Client: What surface does this minibinder cover on its target, a DAGKc domain-containing protein from Ligilactobacillus?

The target sequence is: MSPHYHFIINPVAGSEHAKIVWPKLRQILQTRNISYSFDESRYPGHTEKLCRQYALNHPQAVIVLLGGDGTLHEAVNGLHKETKVSATLAYIPCGSGNDFARGLSIPADPVKALDRILAAKAPRLVDIGHYTEKFRNESAFFTNNIGIGFDAQIVYLTNHSPLKKWLNKYHLGFLSYAALFFKALKKQPTFKLEVTSPKGHQVFEQAFLCTTTNHPYFGGGVNLMPTAKINDGKLDLVVIEKKRTWPFLRLFLLMILPGHFHIFSRRVHHLQAPKLKLAVSSAEHGQADGEEMGTKPFEISFSINQQAFLY

The starting binder is: MTPEEAAERVLRWIFEKYPDGVIRFRYIEEAARELGLTAEEYFLAMVWIIKNRPPEIKVDPLDLDFDD

The predicted pose of the binder on its target:
């Protein structure tokens, strides 16, 4: 039985890299006589609508997303918000971060990613997070992570830096990221964090980074928690405390080196749970799957849902 | 100083002091302190070395002294 694949393409993903990739993939689909259709997203939020509308009209749909983590975020929310709509998703990464693809070991090469999708025999269930945030009166689903503090500060600075777009065009974004890292390090205060889970209640007086993650990676390939699994029915909360700058820099450098020795620091706290509640009374930056949540206090609750993926 | 310039100074210092040719995480920290690098210069030098000079940086768990 030959399945049909519906592609939703974000043509601006990866500084328009998806515009170059999609015609190549379409030619492969045509050459291999694969049954397919497609839509292109035209504005932020459009993938959410396109994904939902297609799934409503095609009860056993296989929807292939070509884009970045934001494209995937929109698709999952399209299927799960309001009344859940059943569909199988597949993902060809074509963005700047692509952390979800790393979490599932999806090839970075779009052609190899397509080959894996076409060769896959059956979809598998993957965990997705759900959050409800009180001060924003907001509920949504996430595939990567929700961050409060330092990582969210970097997201904010990245989105508001005019140099970032220019440097990404010429593949010089690493220099911009390093500069923004130090600006964030200087700007971000420590904050009080209260954590409630089935295991009890904990308080961190000097939290600096607080990330609820679905898989090991954040920040475009940084392995935050190597033991996080995307299919164990649990979210991983990582809290990093900070007192002094040099030990934090050492910690972060150990995080990006092979071996990931940062997990042995007494300043790195790890909690696994199927549900969590976090409270932060100070106004801090938040981020959800790399998108800004703004600067407000937090009362945020987390739970797990599932999504079928072909990979 | 550029990340590349800082990194090359650090590597030169290490190879001059530690002739076994092994780049250890603690040697990079020591070099940064002895050369008077700022925290920013140290960080950028380390990241540049990780990205551009593929001899493996050795990490000894016993050298991991988190100053907290």
């Amino acid at each position: 039985m030959s399945p049909h694949y519906h592609f939703i393409i974000n043509p601006v993903a990866g500084s328009e890299h998806a515009k170059i990739v999609w015609p190549k993939l379409r030619q492969i689909l045509q050459t291999r006589n694969i049954s397919y259709s497609f839509d292109e997203s035209r504005y932020p939020g459009h993938t959410e609508k396109l994904c939902r509308q297609y799934a409503l009209n095609h009860p056993q749909a296989v929807i292939v997303l070509l884009g970045g983590d934001g494209t995937l975020h929109e698709a999952v929310n399209g299927l799960h918000k309001e009344t859940k709509v059943s569909a199988t998703l597949a993902y060809i990464p074509c963005g700047s971060g692509n952390d979800f693809a790393r979490g599932l070991s999806i090839p970075a090469d779009p052609v190899k990613a397509l080959d894996r999708i076409l060769a896959a025999k059956a979809p598998r269930l993957v965990d997705i997070g759900h959050y409800t945030e009180k001060f924003r009166n907001e509920s949504a689903f996430f595939t990567n992570n929700i961050g409060i503090g330092f990582d969210a500060q970097i997201v904010y600075l990245t989105n508001h830096s005019p140099l970032k777009k220019w440097l990404n065009k010429y593949h010089l974004g690493f220099l911009s990221y390093a500069a923004l890292f130090f600006k964030a390090l200087k700007k971000q205060p420590t904050f009080k964090l209260e954590v409630t889970s089935p295991k009890g209640h904990q308080v961190f007086e000097q939290a600096f980074l607080c990330t609820t993650t679905n898989h090991p990676y954040f920040g475009g390939g940084v392995n935050l928690m190597p033991t996080a699994k995307i299919n164990d029915g649990k979210l991983d909360l990582v809290v990093i405390e900070k007192k002094r700058t040099w030990p934090f820099l050492r910690l972060f450098l150990l995080m990006i080196l092979p071996g990931h020795f940062h997990i042995f620091s007494r300043r790195v706290h790890h909690l696994q749970a199927p549900k969590l509640k976090l409270a932060v009374s100070s106004a801090e930056h938040g981020q959800a799957d790399g998108e800004e949540m703004g600067t407000k206090p937090f009362e945020i609750s987390f739970s797990i849902n599932q999504q079928a993926f072909l990979y | 100083m550029t990340p590349e310039e800082a990194a090359e100074r650090v590597l030169r210092w290490i190879f001059e002091k530690y002739p076994d040719g092994v780049i250890r995480f603690r040697y990079i920290e020591e070099a940064a302190r002895e050369l008077g690098l700022t925290a920013e210069e140290y960080f950028l030098a380390m990241v540049w070395i990780i990205k551009n000079r593929p001899p493996e940086i050795k990490v000894d768990p016993l050298d991991l002294d988190f100053d907290d």

Consultant: It covers a largely helical, hydrophobic patch that includes target residues F182, W246, L253 and L257, bordered by the arginines R244, R250 and R267. The binder meets it with helices 2 and 3 and a C-terminal loop ending in an acidic tail. Every position we discuss up to 68 is the binder's, and higher numbers are the target's. All structures and binding effects here are computed estimates, with no experiment behind them.

Client: What would you anticipate from E40Y+P61L?

Consultant: A large predicted decline. In the starting design, E40 on helix 3 rests against F182, while P61 in the loop grazes F261. The double mutant has no reliable bound model, and this design alone cannot separate the two mutations. The start remains the incumbent, our best design so far.

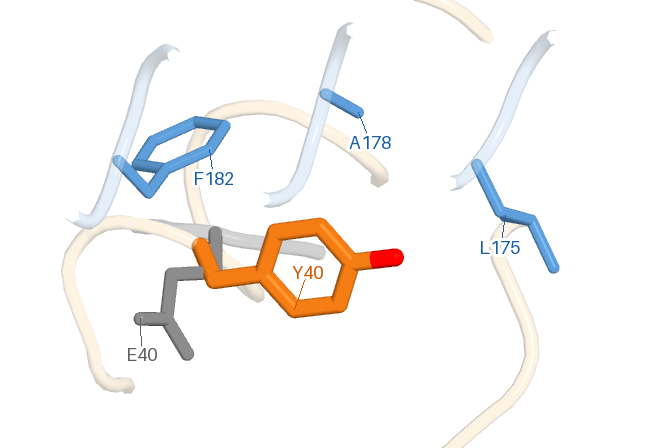
E40Y is shown near target L175, A178 and F182, with the old side chain gray, the new one orange and target residues blue. Throughout, dashed lines are the polar contacts of just the one model drawn; some don't hold up in repeat predictions, and the text doesn't count them.

Client: Would I50F count as affinity maturation?

Consultant: No, predicted affinity stays about flat. I50 on helix 3 touches I256 and L257, whereas phenylalanine keeps only L257, and binder I57 loses its own contact there. The extra bulk seems to buy nothing, so I50 stays.

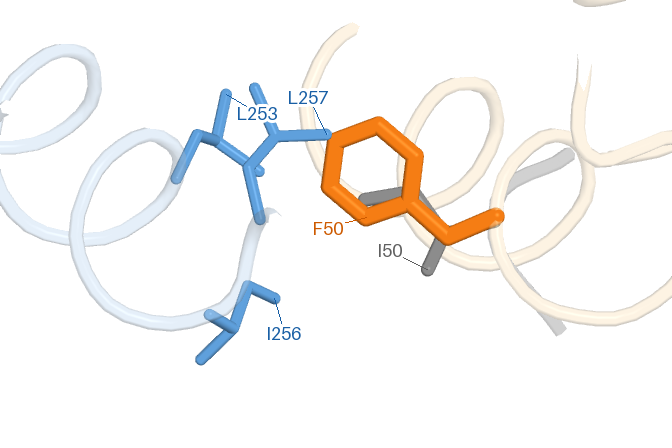
I50F is shown with target L253, I256 and L257.

Client: What does F25Y do to binding?

Consultant: Modeled binding becomes much weaker. F25 on helix 2 lies against R250, L253, L254 and L257, and the tyrosine variant cannot be placed with confidence. Its hydroxyl may be costly to bury among those leucines.

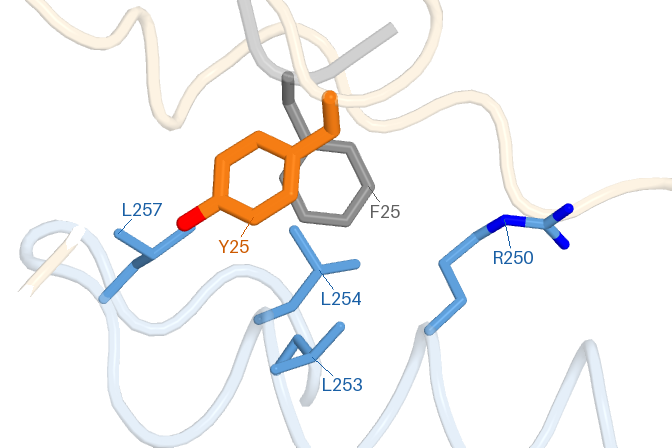
F25Y is laid onto the earlier design's pose beside target R250, L253, L254 and L257.

Client: What would you expect from E29D?

Consultant: A predicted decline. E29 on helix 2 forms a salt bridge with R250. Aspartate keeps the bridge and also presses against that arginine, so the contacts don't explain the loss. Perhaps the shorter side chain pairs in a less comfortable geometry.

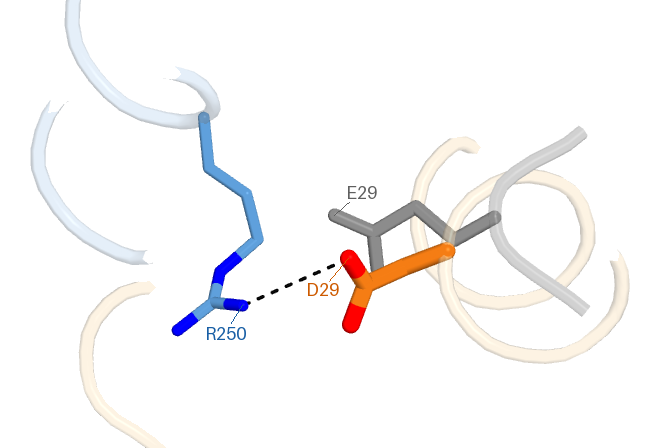
E29D is shown with target R250.

Client: Does E40Y+L64V mature affinity?

Consultant: Yes, predicted affinity rises, and this becomes the incumbent. Y40 keeps the F182 contact and adds A178, plausibly because a ring suits that nonpolar spot. In the loop, V64 retains leucine's contacts with L254 and F261, adds F264 and S265, and makes a backbone hydrogen bond to R250. Binder D68 also gains a salt bridge with R244. Neither mutation can take the credit alone.

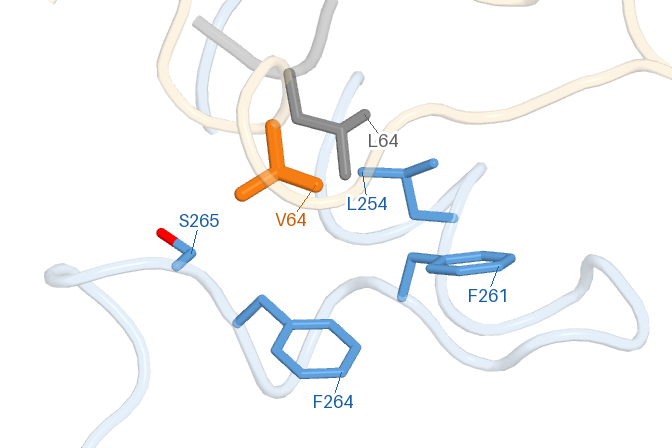
L64V is shown with target L254, F261, F264 and S265.

Client: What consequence does P61L alone have on that incumbent?

Consultant: Binding is predicted to become much weaker. P61 now sits against F261 and F264, and leucine leaves no convincing complex. Proline's rigid ring may shape the loop for these aromatics, which suggests P61L also hurts in its earlier pairing with E40Y.

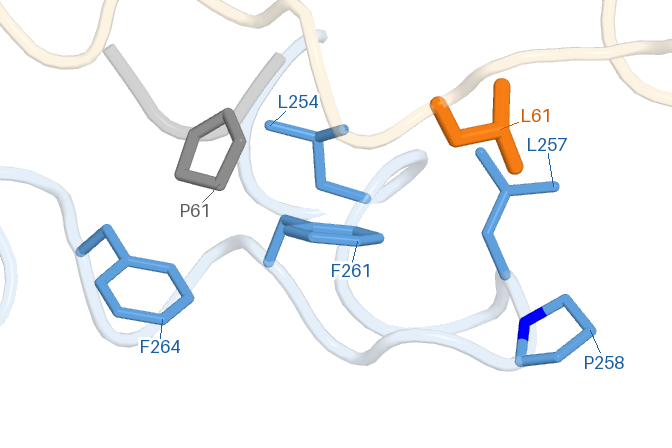
P61L is laid onto the earlier design's pose near target residues including F261 and F264.

Client: What outcome would you anticipate for F43D?

Consultant: A steep computed decline. F43 on helix 3 nestles among A178, F182, L249, F252 and L253. Aspartate gives no dependable bound structure, probably because it removes the ring and puts a charge in an oily pocket.

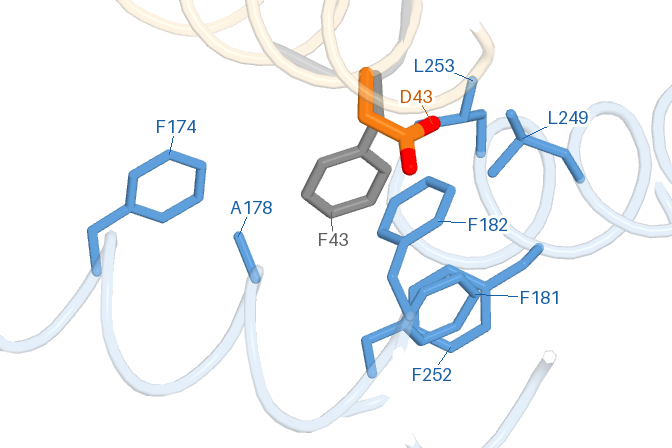
F43D is laid onto the earlier design's pose amid target A178, F182, L249, F252 and L253.

Client: Is F25W+V64Y an affinity-maturing change?

Consultant: No, it sharply erodes predicted affinity. F25 contacts R250, L253 and L254, and V64 fits against L254, F261, F264 and S265. With both enlarged, the binder's placement is uncertain. Crowding is plausible, though either mutation could be responsible.

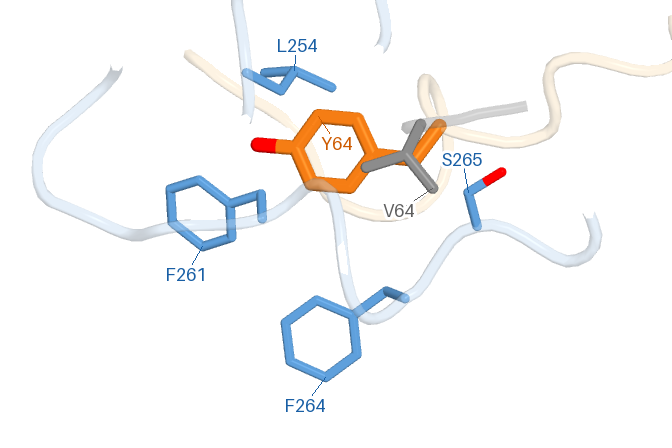
V64Y is shown with target L254, F261, F264 and S265.

Client: How does E29I affect binding?

Consultant: Expected binding becomes far weaker, with no trustworthy complex. In the incumbent, E29 leans on W246 and pairs with R250. Isoleucine cannot form that salt bridge. Together with E29D, this suggests that both charge and reach matter.

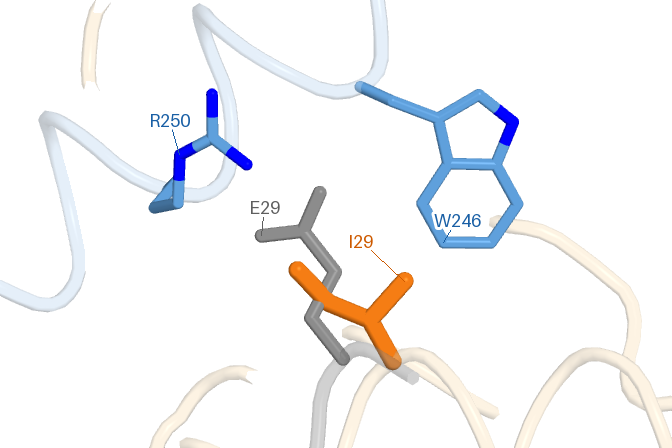
E29I is shown with target W246 and R250.

Client: What would you expect of D67Q?

Consultant: Essentially no predicted change. In the tail, D67 makes a backbone hydrogen bond to R244 and a salt bridge with R250. Glutamine only brushes R250, but binder F66 gains a backbone hydrogen bond to that arginine, which may compensate. The incumbent keeps D67.

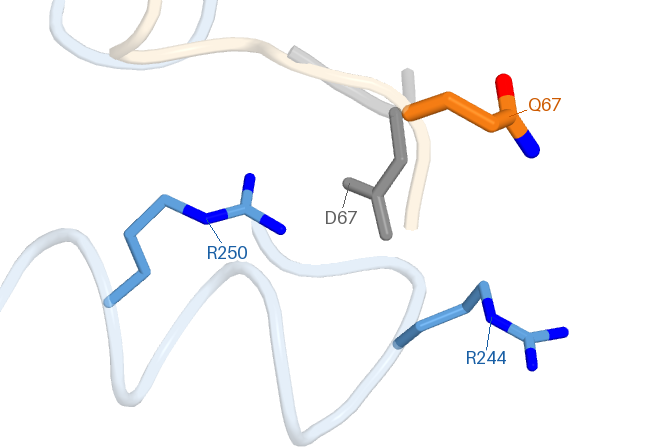
D67Q is shown with target R244 and R250.

Client: Would A32E mature affinity?

Consultant: No, modeled affinity falls sharply. A32 on helix 2 sits against W246, and the glutamate variant finds no clear binding position. A long, charged side chain probably fits poorly where a methyl group meets the indole ring.

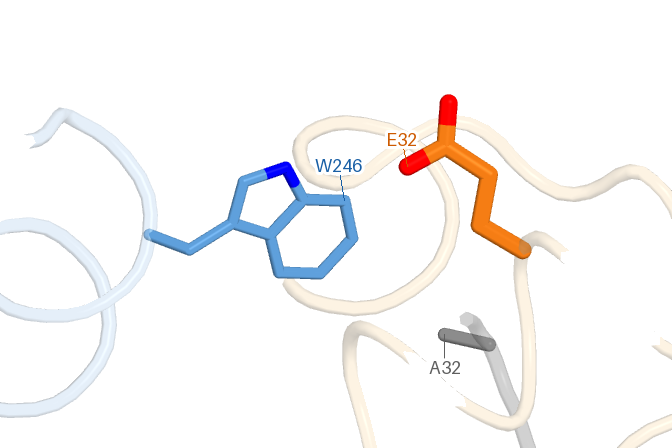
A32E is laid onto the earlier design's pose beside target W246.

Client: What follows from E29D+V64G?

Consultant: Much weaker predicted binding, without a reliable bound model. Shortening E29, the partner of W246 and R250, is already unfavorable in the starting design. Glycine also removes the side chain facing L254, F261, F264 and S265 and may loosen the loop, but its share is unknown.

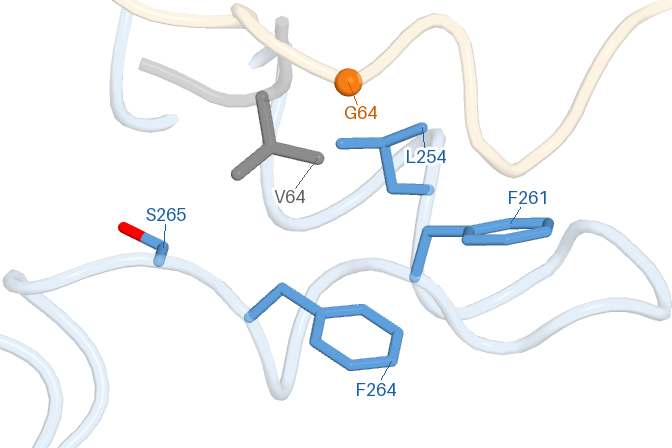
V64G is laid onto the earlier design's pose near target L254, F261, F264 and S265.

Client: What would you anticipate from R26K?

Consultant: A predicted improvement, so it joins E40Y+L64V in the incumbent. Neither arginine nor lysine at this helix 2 position holds a steady target contact. Binder F66 gains a backbone hydrogen bond to R250, but that also appears with D67Q, so the contacts offer no clear explanation.

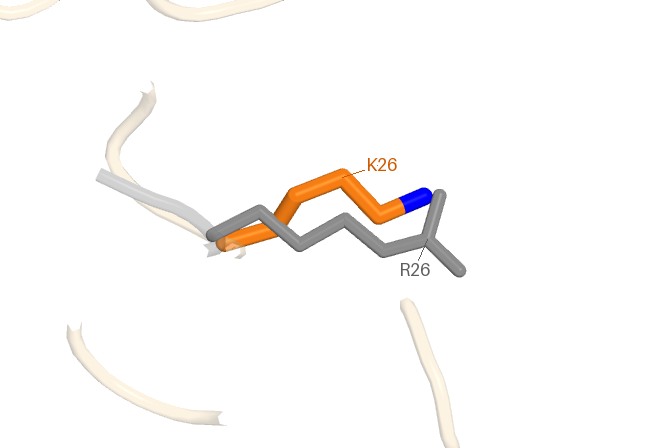
R26K is shown, with no target residue close enough to draw.

Client: Would M46G be considered affinity-maturing?

Consultant: Yes, computed affinity improves, and the mutation is carried forward. M46 on helix 3 rests on L253, which glycine hardly reaches. Elsewhere, binder A39 gains F182 and I50 gains L253, while F43 loses L253. Removing methionine may let the helix settle differently, despite glycine's usual cost to helix stability.

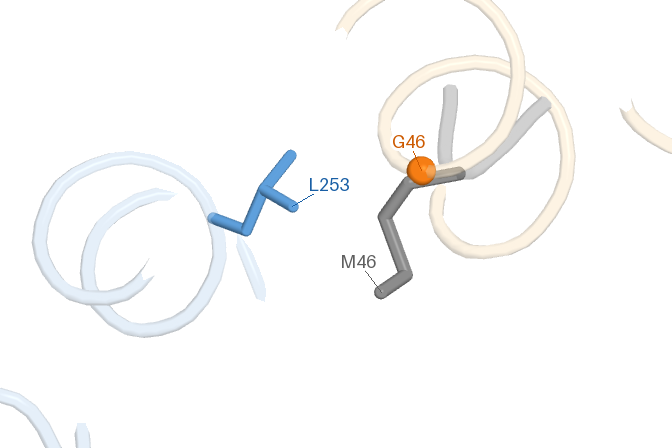
M46G is shown with target L253.

Client: What does F43Y+I57E mean for binding?

Consultant: It is predicted to become far weaker. F43 now lies among A178, F181, F182 and F252, and I57 in the loop touches L257. No credible complex emerges for the pair. Both mutations bring polar groups to nonpolar surfaces, so either could be the cause.

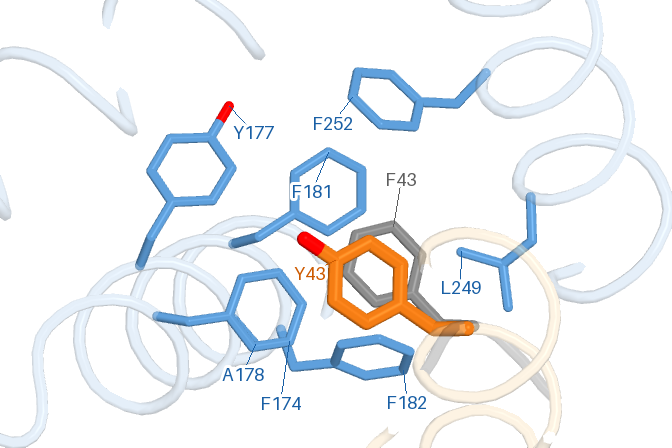
F43Y is laid onto the earlier design's pose amid target A178, F181, F182 and F252.

Client: What outcome would you expect for F66I?

Consultant: Essentially no change in modeled binding. F66 in the tail lies against R250 and hydrogen-bonds to it through the backbone, while isoleucine just skims it. Binder D68 loses its R250 salt bridge, but V64 regains a backbone hydrogen bond there and P3 picks up L175. These shifts may cancel, and F66 stays.

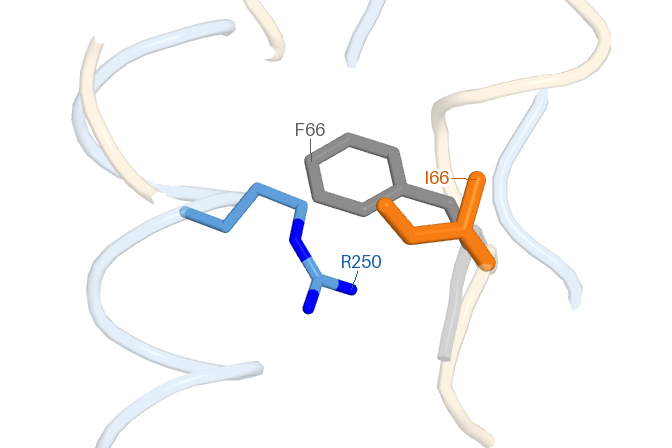
F66I is shown with target R250.

Client: Does I50H+P61D mature affinity?

Consultant: No, it greatly erodes predicted affinity and leaves the binding mode unresolved. I50 covers L253, I256 and L257, and P61 meets F261 and F264. Polar replacements probably suit these hydrophobic partners poorly, though their effects cannot be separated.

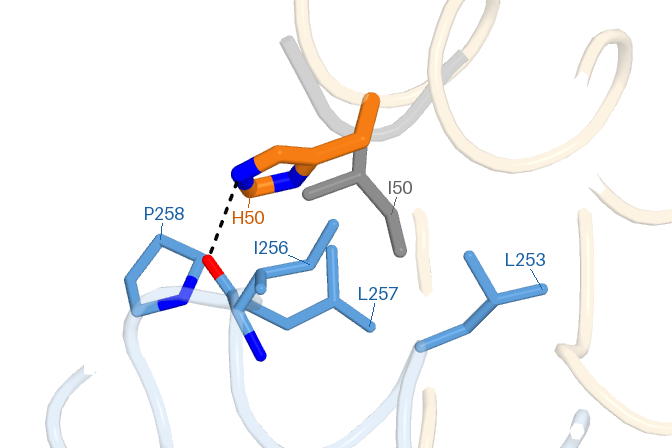
I50H is shown with target L253, I256, L257 and P258.

Client: Which design is best overall?

Consultant: The one carrying R26K+E40Y+M46G+L64V. It is predicted to bind far better than the start, and its interface is modeled with confidence.

Its sequence is: MTPEEAAERVLRWIFEKYPDGVIRFKYIEEAARELGLTAYEYFLAGVWIIKNRPPEIKVDPLDVDFDD

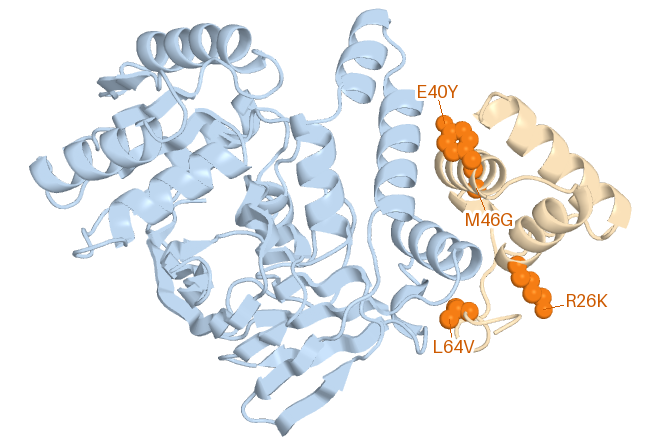
The final complex shows the target in pale blue and the binder in pale orange, with side chains that differ from the start as orange spheres.

Client: So what does this target want from a binder?

Consultant: The predictions favor a hydrophobic center with acidic edges. In the center, they favor phenylalanine at binder position 25, against L253 and L254, and at 43, among F181, F182 and F252. Position 50 suits a nonpolar side chain, with no advantage for phenylalanine over isoleucine. Small A32 suits W246, and P61 suits F261 and F264. Y40 and V64 are favored as a pair, G46 perhaps for the room it makes, and K26 for no evident reason.

At the edges, they favor glutamate at 29 for pairing with R250. The final model also has binder D65 pairing with R266, and D68 with R244, R250, R266 and R267, though neither position is varied. Positions 66 and 67 tolerate the replacements tried.

The predictions argue against adding a hydroxyl at 25, putting an acid at 32 or 43, shortening or neutralizing E29, and replacing P61. Enlarging 25 and 64 together is also disfavored.